The target is an arsenate reductase family protein from Bacillota: MKTLFICYPKCSTCQKAKKHLIEAAVEFEEQHIVNSTPTSEQLKKYHEMSGLPLKRLFNTSGNSYKALNLKDKFDSLSDQEAYDLLASDGMLIKRPILVLENQVFFGYNKDQWPQ

Our starting binder is a nanobody, numbered sequentially along its chain: QVQLQESGGGLVAAGGSLRLSCAASGNISGIVQYGWYRQAPGKERELVASIFLRFIPFYADSVKGRFTISRDNAKNTVYLAMASLKPEDTAVYYCAAKDRDSGGGFFRDPDGFDYWGQGTQVTVSS

The two are predicted to dock like this:
Amino acid sequence: MKTLFICYPKCSTCQKAKKHLIEAAVEFEEQHIVNSTPTSEQLKKYHEMSGLPLKRLFNTSGNSYKALNLKDKFDSLSDQEAYDLLASDGMLIKRPILVLENQVFFGYNKDQWPQ
Amino acid sequence: QVQLQESGGGLVAAGGSLRLSCAASGNISGIVQYGWYRQAPGKERELVASIFLRFIPFYADSVKGRFTISRDNAKNTVYLAMASLKPEDTAVYYCAAKDRDSGGGFFRDPDGFDYWGQGTQVTVSS
Repeated sequence: MKTLFICYPKCSTCQKAKKHLIEAAVEFEEQHIVNSTPTSEQLKKYHEMSGLPLKRLFNTSGNSYKALNLKDKFDSLSDQEAYDLLASDGMLIKRPILVLENQVFFGYNKDQWPQ
Repeated sequence: QVQLQESGGGLVAAGGSLRLSCAASGNISGIVQYGWYRQAPGKERELVASIFLRFIPFYADSVKGRFTISRDNAKNTVYLAMASLKPEDTAVYYCAAKDRDSGGGFFRDPDGFDYWGQGTQVTVSS
């Protein structure tokens, strides 16, 4: 199974993360998080594989998150509603996403990513 | 598998108000977005308002501040409250719905909506 790197190319964190993968000689496919946003079903799977609290899937510092006033509404979202919301706007998703065979990371994790 | 039925249209004087309803039935568990479109004679159909999930509305510039979209999940019904109506609001109004699994855009893309109602006429007299 090929490693999938889902990113926003203009994001500096994503550029740093891509450099990490190249330097570690990791083979990966690249997916644009906005032009090819993961579906609700894929996000549910990635969430389960990440082991993270649902909120950690959101780009909480981003303009899209702030514009929707999600800070006040988050606790009222069902899991399915959260996945649908993330799938509706790739700028809401915490980036980059690294999809490995048995594990998914949201956000760049220098120490835990393949070396 | 999804049926949409509009109601509430009619004739109203300029400055008046109407409330359109769209009742959704069938296999609606996957519907994530509802929209109201309108088509005036000789014009292309245009998005008027949409609501994503139960709380994220969008409005065309021409109706902002006058129209309000809302959703009652218990009744599976979407509403369009129209106030301060103008003759240029005269059109057939259509309800539309989008399944989470369909292609296309979510908010503004008419090609992204999967299901359409038959329409209800709104006529605003001067």

Let's begin with the site. The nanobody's CDR2 lies against a largely helical face of the target, where Leu68, Leu77 and Leu85 offer hydrophobic surface beside Lys73 and the acidic Glu81 and Asp84. CDR1 touches the target's Asp84, while CDR3 reaches Gln80, Asp84 and Ser88.

Nothing here has been assayed: every structure and every effect on binding is a model's prediction. We compare each mutant with its parent, the best design up to that point.

## Mutant 1: F52S

We build F52S from the starting design, and it is predicted to be much the weaker binder. In the parent, CDR2's Phe52 rests against the target's Asp84, Leu85 and Ser88. With serine, no reliable pose emerges. A small hydroxyl side chain probably cannot replace the surface that the ring covers, so we keep the parent.

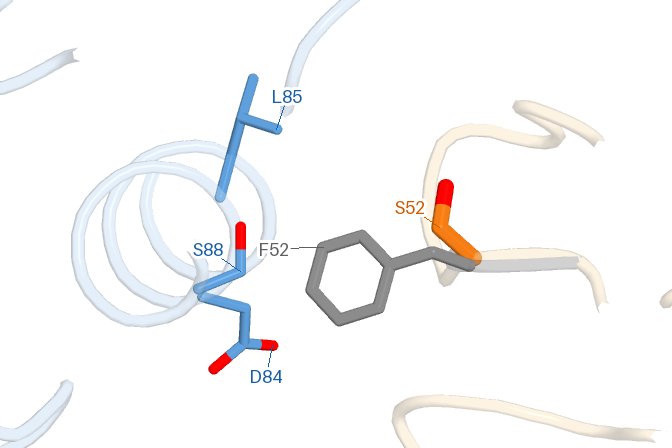
F52S is overlaid on the parent's pose beside target Asp84, Leu85 and Ser88, with the old side chain gray, the new one orange and the target's residues blue. Here and below, any dashes link polar atoms that lie close in one sampled model; the text counts only contacts that most of the models share.

## Mutant 2: V32H and R100S

Following V32H and R100S, predicted binding is sharply reduced. Both original residues meet the target's Asp84: CDR1's Val32 packs against it, and CDR3's Arg100 forms a salt bridge while also touching Gln80. The mutant cannot be placed with confidence. Crowding by histidine or loss of the charge pair could be responsible, and we take neither mutation forward.

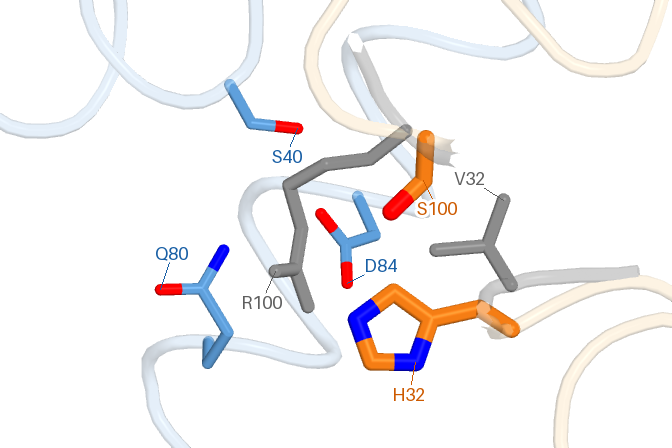
V32H and R100S are overlaid on the parent's pose near target Ser40, Gln80 and Asp84.

## Mutant 3: L53V and F106R

With L53V and F106R, modelled engagement of the target intensifies greatly. In CDR2, Leu53 contacts the target's Glu81, Asp84 and Leu85, whereas the shorter valine keeps only Glu81. In CDR3, Phe106 lies on target Ser88, whereas arginine hydrogen-bonds to Tyr8 and packs against Met91. Arginine plausibly suits this spot by combining a long aliphatic stem with a polar tip.

The whole pose shifts, too. The binder's Phe52 picks up target Leu68, Phe55 gains Ser76, Ile56 trades Leu68 for Leu70, and Arg100 leaves Gln80. We cannot divide the credit between the mutations, and both enter the new parent.

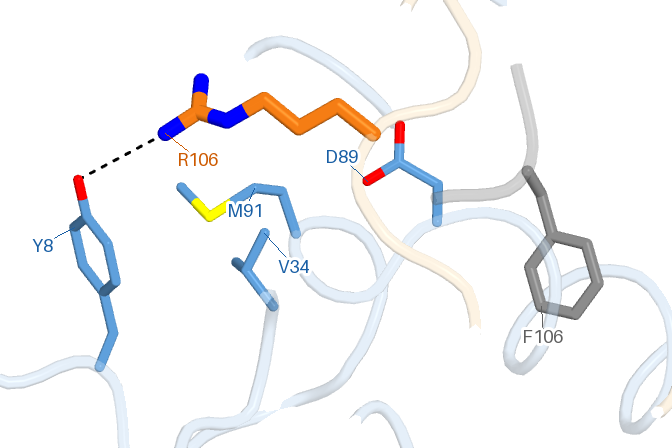
F106R is shown near target Tyr8, Val34, Asp89 and Met91, with the old binder overlaid on the new pose.

## Mutant 4: I56W

Next to the parent, I56W is predicted to bind far worse. CDR2's Ile56 sits against the target's Leu70 and Lys73. Tryptophan keeps Lys73 but exchanges Leu70 for Ser76 and Leu77. Its neighbors suffer: the binder's Arg54 loses its hydrogen bond to the Ser76 backbone, and Phe55 comes off Lys73 and Ser76. The large indole seems to displace the rest of the loop, so isoleucine stays.

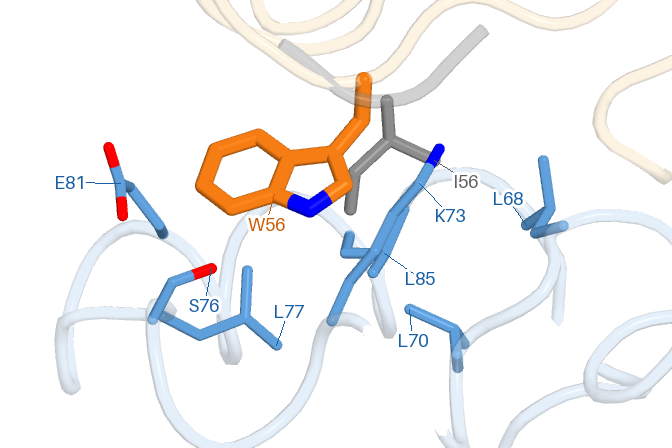
I56W is shown among target Leu68, Leu70, Lys73, Ser76 and Leu77.

## Mutant 5: P57T and R100G

Now we combine P57T and R100G, and this mutant is the stronger binder by prediction. CDR2 position 57 only grazes the target's Leu68 and Lys73, before and after. Glycine at 100 gives up the salt bridge to target Asp84 and the packing on Ser40, and merely brushes Thr39, Ser40 and Ala87.

Elsewhere, the binder's Val32 gains target Ser88 and Ile56 regains Leu68. Either mutation might let the loops settle more closely, and the salt bridge appears dispensable in this setting. Both are carried forward.

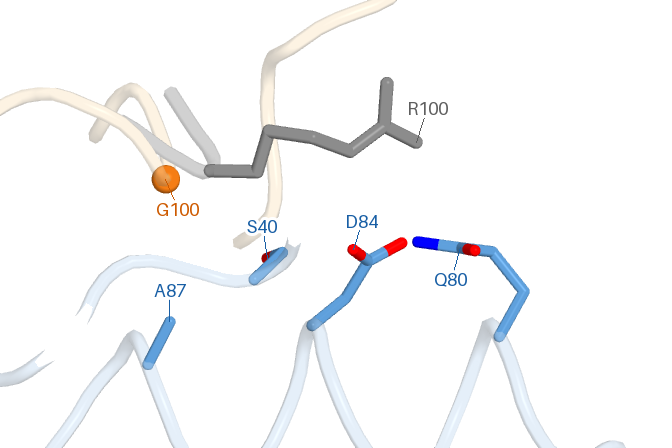
R100G is shown near target Ser40, Gln80, Asp84 and Ala87.

## Mutant 6: F55T and G104D

After F55T and G104D, computed binding falls steeply. CDR2's Phe55 spans the target's Lys73, Ser76 and Leu77, while threonine scarcely reaches Lys73. The binder's Phe58 also loses target Leu68. In CDR3, position 104 only skims target Val34 and Thr37, with aspartate adding a faint touch on Asn35. Losing the ring is the more visible cost, although the new charge may contribute. The parent stands.

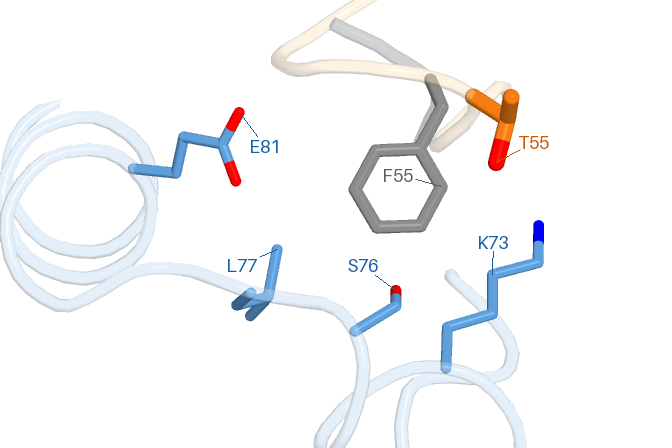
F55T is shown beside target Lys73, Ser76, Leu77 and Glu81.

## Mutant 7: I56F and G105R

With I56F and G105R, predicted engagement wanes dramatically. By now the parent's Ile56 nestles among target Leu68, Leu70, Lys73 and Leu77, and CDR3's Gly105 makes backbone-to-backbone hydrogen bonds with Val34 and Gly90. The mutant yields no trustworthy pose. Recalling tryptophan, we might suspect the ring at 56, but this pair alone cannot tell us. We set it aside.

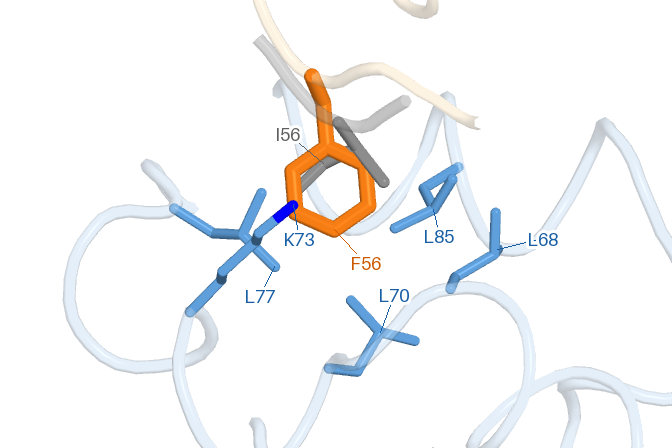
I56F is shown with target Leu68, Leu70, Lys73, Leu77 and Leu85.

## Mutant 8: D101N and R106H

The mutant carrying D101N and R106H is expected to bind about as well as its parent. CDR3 position 101 stays peripheral, brushing target Thr39 and, as asparagine, Glu41. Histidine at 106 loses the hydrogen bond to target Tyr8, but keeps Met91 and adds Val34. The binder's Gly103 also loses its backbone bond to target Thr37. New packing may offset the lost bonds, and we stay with the parent.

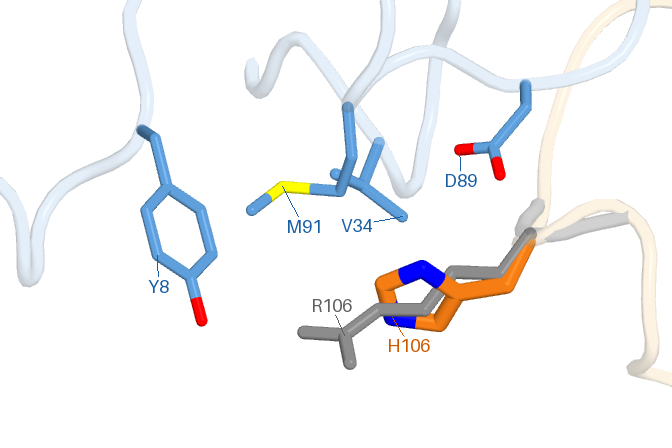
R106H is shown near target Tyr8, Val34, Asp89 and Met91.

## Mutant 9: G100S and G103R

G100S and G103R together give a weaker binder in the model. Serine at 100 adds only a glancing contact with target Asp84. Gly103 bonds backbone to backbone with target Thr37, whereas arginine hovers loosely over Val34 through Thr37. The binder's Val32 also loses target Ser88. Perhaps CDR3 needs glycine's flexibility at one or both positions, and both glycines remain.

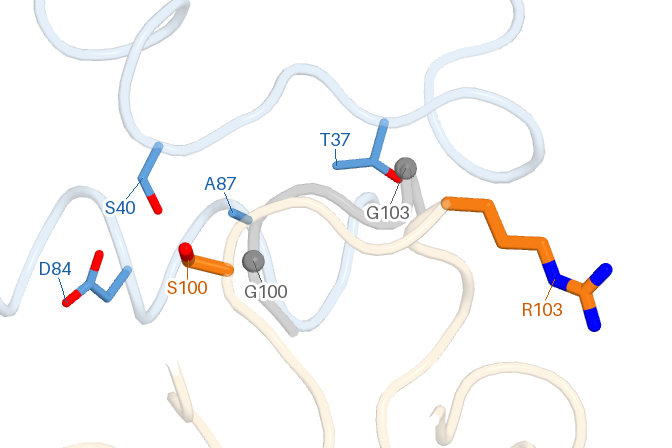
G100S and G103R are shown near target Thr37, Ser40, Asp84 and Ala87.

## Mutant 10: G105R

Following G105R alone, predicted binding is enhanced. Arginine preserves glycine's backbone bonds to target Val34 and Gly90 and adds a backbone hydrogen bond to Thr37, while the binder's Gly103 lets go of Thr37. These are main-chain contacts, so they don't fully explain the gain.

This becomes our parent. Notice that it also points to I56F as the liability in the earlier pair.

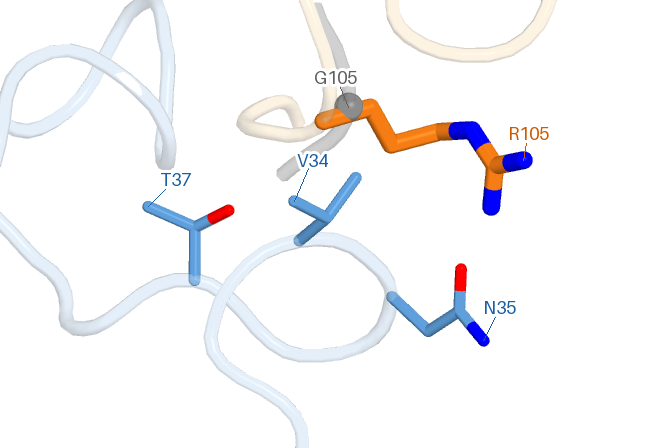
G105R is shown beside target Val34, Asn35 and Thr37.

## Mutant 11: F55V and K98R

With F55V and K98R, modelled engagement drops heavily. The parent's Phe55 covers target Lys73, Ser76 and Leu77, and Lys98, at the base of CDR3, packs against Ser88 and hydrogen-bonds to its backbone. No convincing pose is found for the mutant. Valine may be too short, or arginine may fit poorly despite keeping the charge. Neither is adopted.

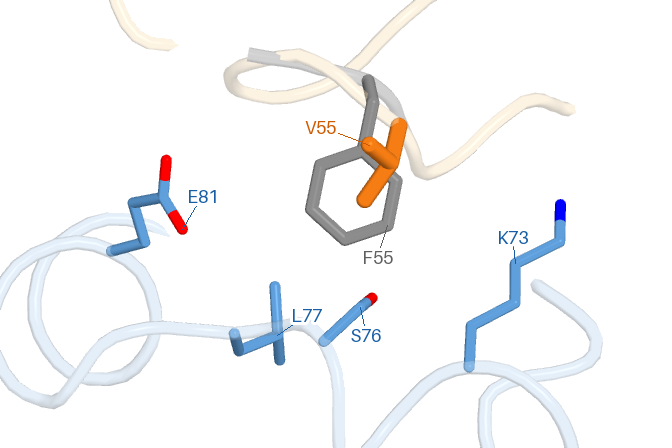
F55V is shown with target Lys73, Ser76, Leu77 and Glu81.

## Mutant 12: I56L and R106K

Compared with the parent, the mutant with I56L and R106K is predicted to bind much worse. Leucine holds target Leu70 and Lys73 and gains Leu85, but loses Leu68 and Leu77. Lysine keeps target Met91 without the bond to Tyr8.

Although the binder's Gly104 gains a backbone bond to target Thr37, Val32 and Phe52 leave Ser88, and Gly100 loses a backbone bond to Ser40. Both swaps look conservative, so exact shape seems to matter. The parent is retained.

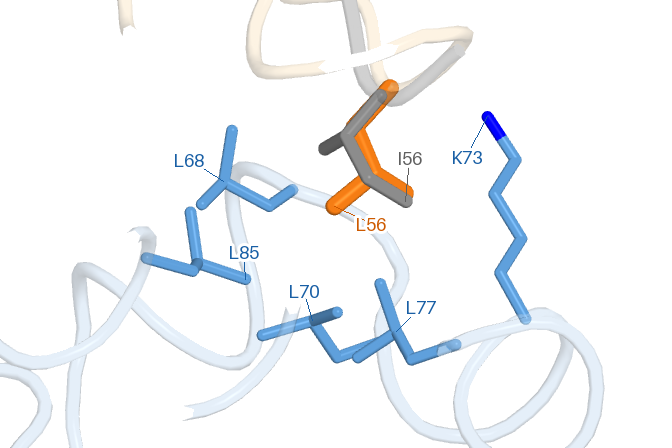
I56L is shown among target Leu68, Leu70, Lys73, Leu77 and Leu85.

## Mutant 13: F52R and R108Y

We introduce F52R and R108Y, and the result is a far weaker predicted binder. Arginine at 52 keeps target Leu85 and Ser88, even hydrogen-bonding to the serine, but loses Leu68. CDR3's Arg108 only skirts target Ala67, and tyrosine makes no lasting contact.

Meanwhile, the binder's Phe55 loses target Ser76, Ile56 loses Lys73, and Arg105 loses its bond to Val34. As with serine, a polar side chain at 52 probably suits these leucines poorly, though R108Y may share the blame. We keep the parent.

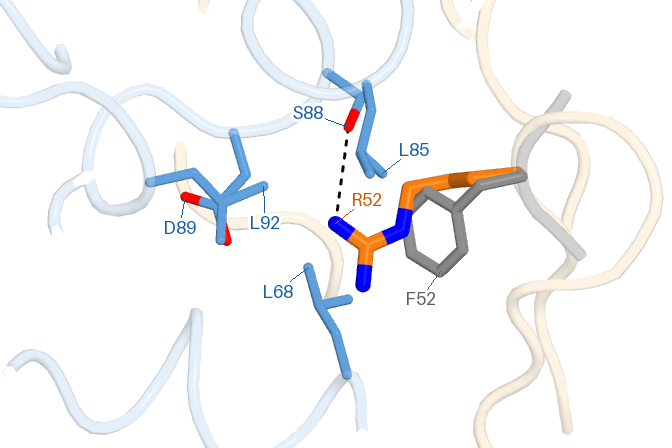
F52R is shown near target Leu68, Leu85, Ser88, Asp89 and Leu92.

## Mutant 14: R54T and F55L

After R54T and F55L, computed binding is greatly reduced. CDR2's Arg54 forms a salt bridge with target Glu81 and a hydrogen bond to the Ser76 backbone. Threonine makes neither, and simply packs against Leu77 and Glu81. Leucine at 55 finds no stable contact in place of the ring's. The binder's Val53 and Val32 also come off target Glu81 and Ser88, respectively. Either mutation could loosen this loop, so both are dropped.

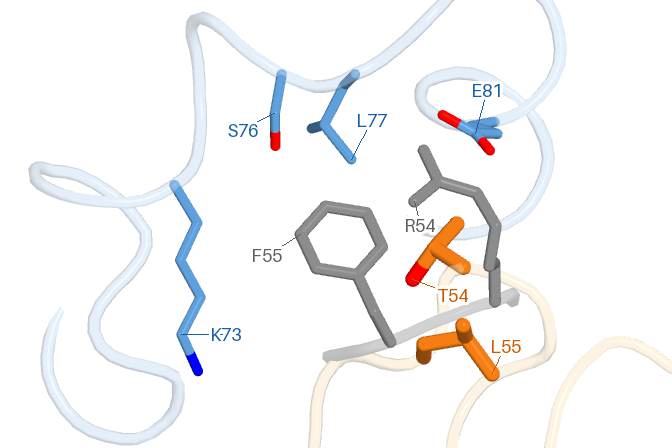
R54T and F55L are shown beside target Lys73, Ser76, Leu77 and Glu81.

## Mutant 15: R105N

With R105N, predicted engagement wanes. Asparagine keeps the backbone bond to target Gly90 but loses those to Val34 and Thr37, and the binder's Gly100 loses its bond to Ser40. Since glycine also reaches Val34, side-chain length alone cannot explain this. Asparagine may favor a different loop conformation. Arginine stays.

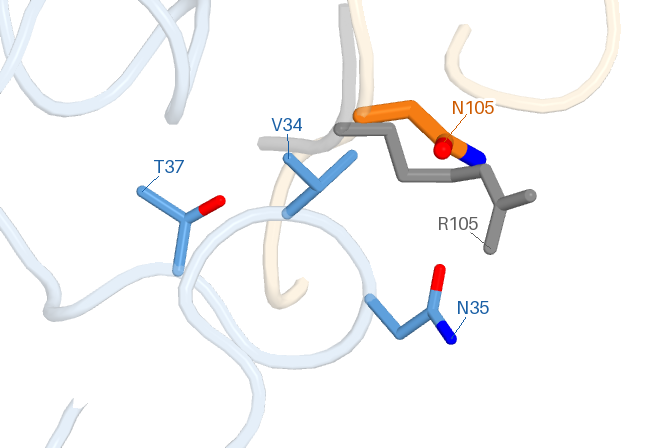
R105N is shown beside target Val34, Asn35 and Thr37.

## What this target wants

The best design overall is mutant 10, which carries L53V, P57T, R100G, G105R and F106R. It has a confidently modelled interface and is predicted to bind far better than the start.

Its sequence is: QVQLQESGGGLVAAGGSLRLSCAASGNISGIVQYGWYRQAPGKERELVASIFVRFITFYADSVKGRFTISRDNAKNTVYLAMASLKPEDTAVYYCAAKDGDSGGRRFRDPDGFDYWGQGTQVTVSS

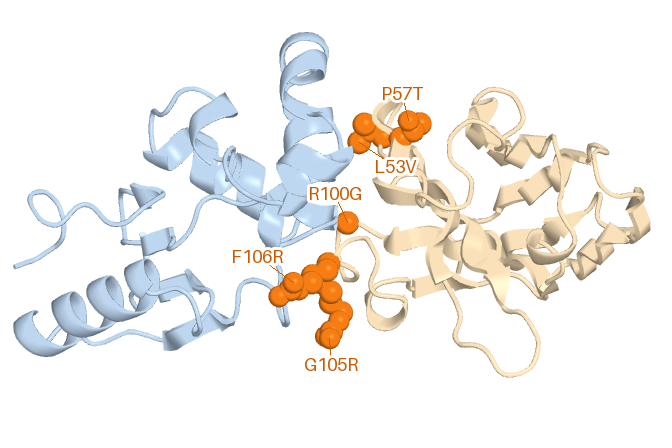
The final complex is shown with the target pale blue, the binder pale orange and the side chains that differ from the start as orange spheres.

In CDR2, the predictions favor a closely fitted hydrophobic surface: Phe52 against the target's Leu68, Leu85 and Ser88, Phe55 across Lys73, Ser76 and Leu77, and the compact, branched Ile56 between Leu68, Leu70 and Leu77. Alongside them, the binder's Arg54 supplies a long, positive side chain for target Glu81. Val53 and CDR1's Val32 provide small hydrophobic contacts around target Asp84.

In CDR3, they favor a loop that bonds through its backbone, with Gly100 at the target's Ser40 and Arg105 at Val34, Thr37 and Gly90. The binder's Lys98 holds target Ser88, and Phe107, never varied, packs against Ser64, Ala67, Leu68 and Asp89. Position 106 seems to want a side chain that packs on target Met91 and has a polar end: arginine reaches Tyr8, and histidine is tolerated alongside D101N.

The predictions argue against polar residues at binder position 52, aromatic bulk at 56 and asparagine at 105. They also discourage shrinking Phe55 or Arg54 and replacing CDR3's glycines at 100, 103 and 104, though that evidence comes only from paired mutations.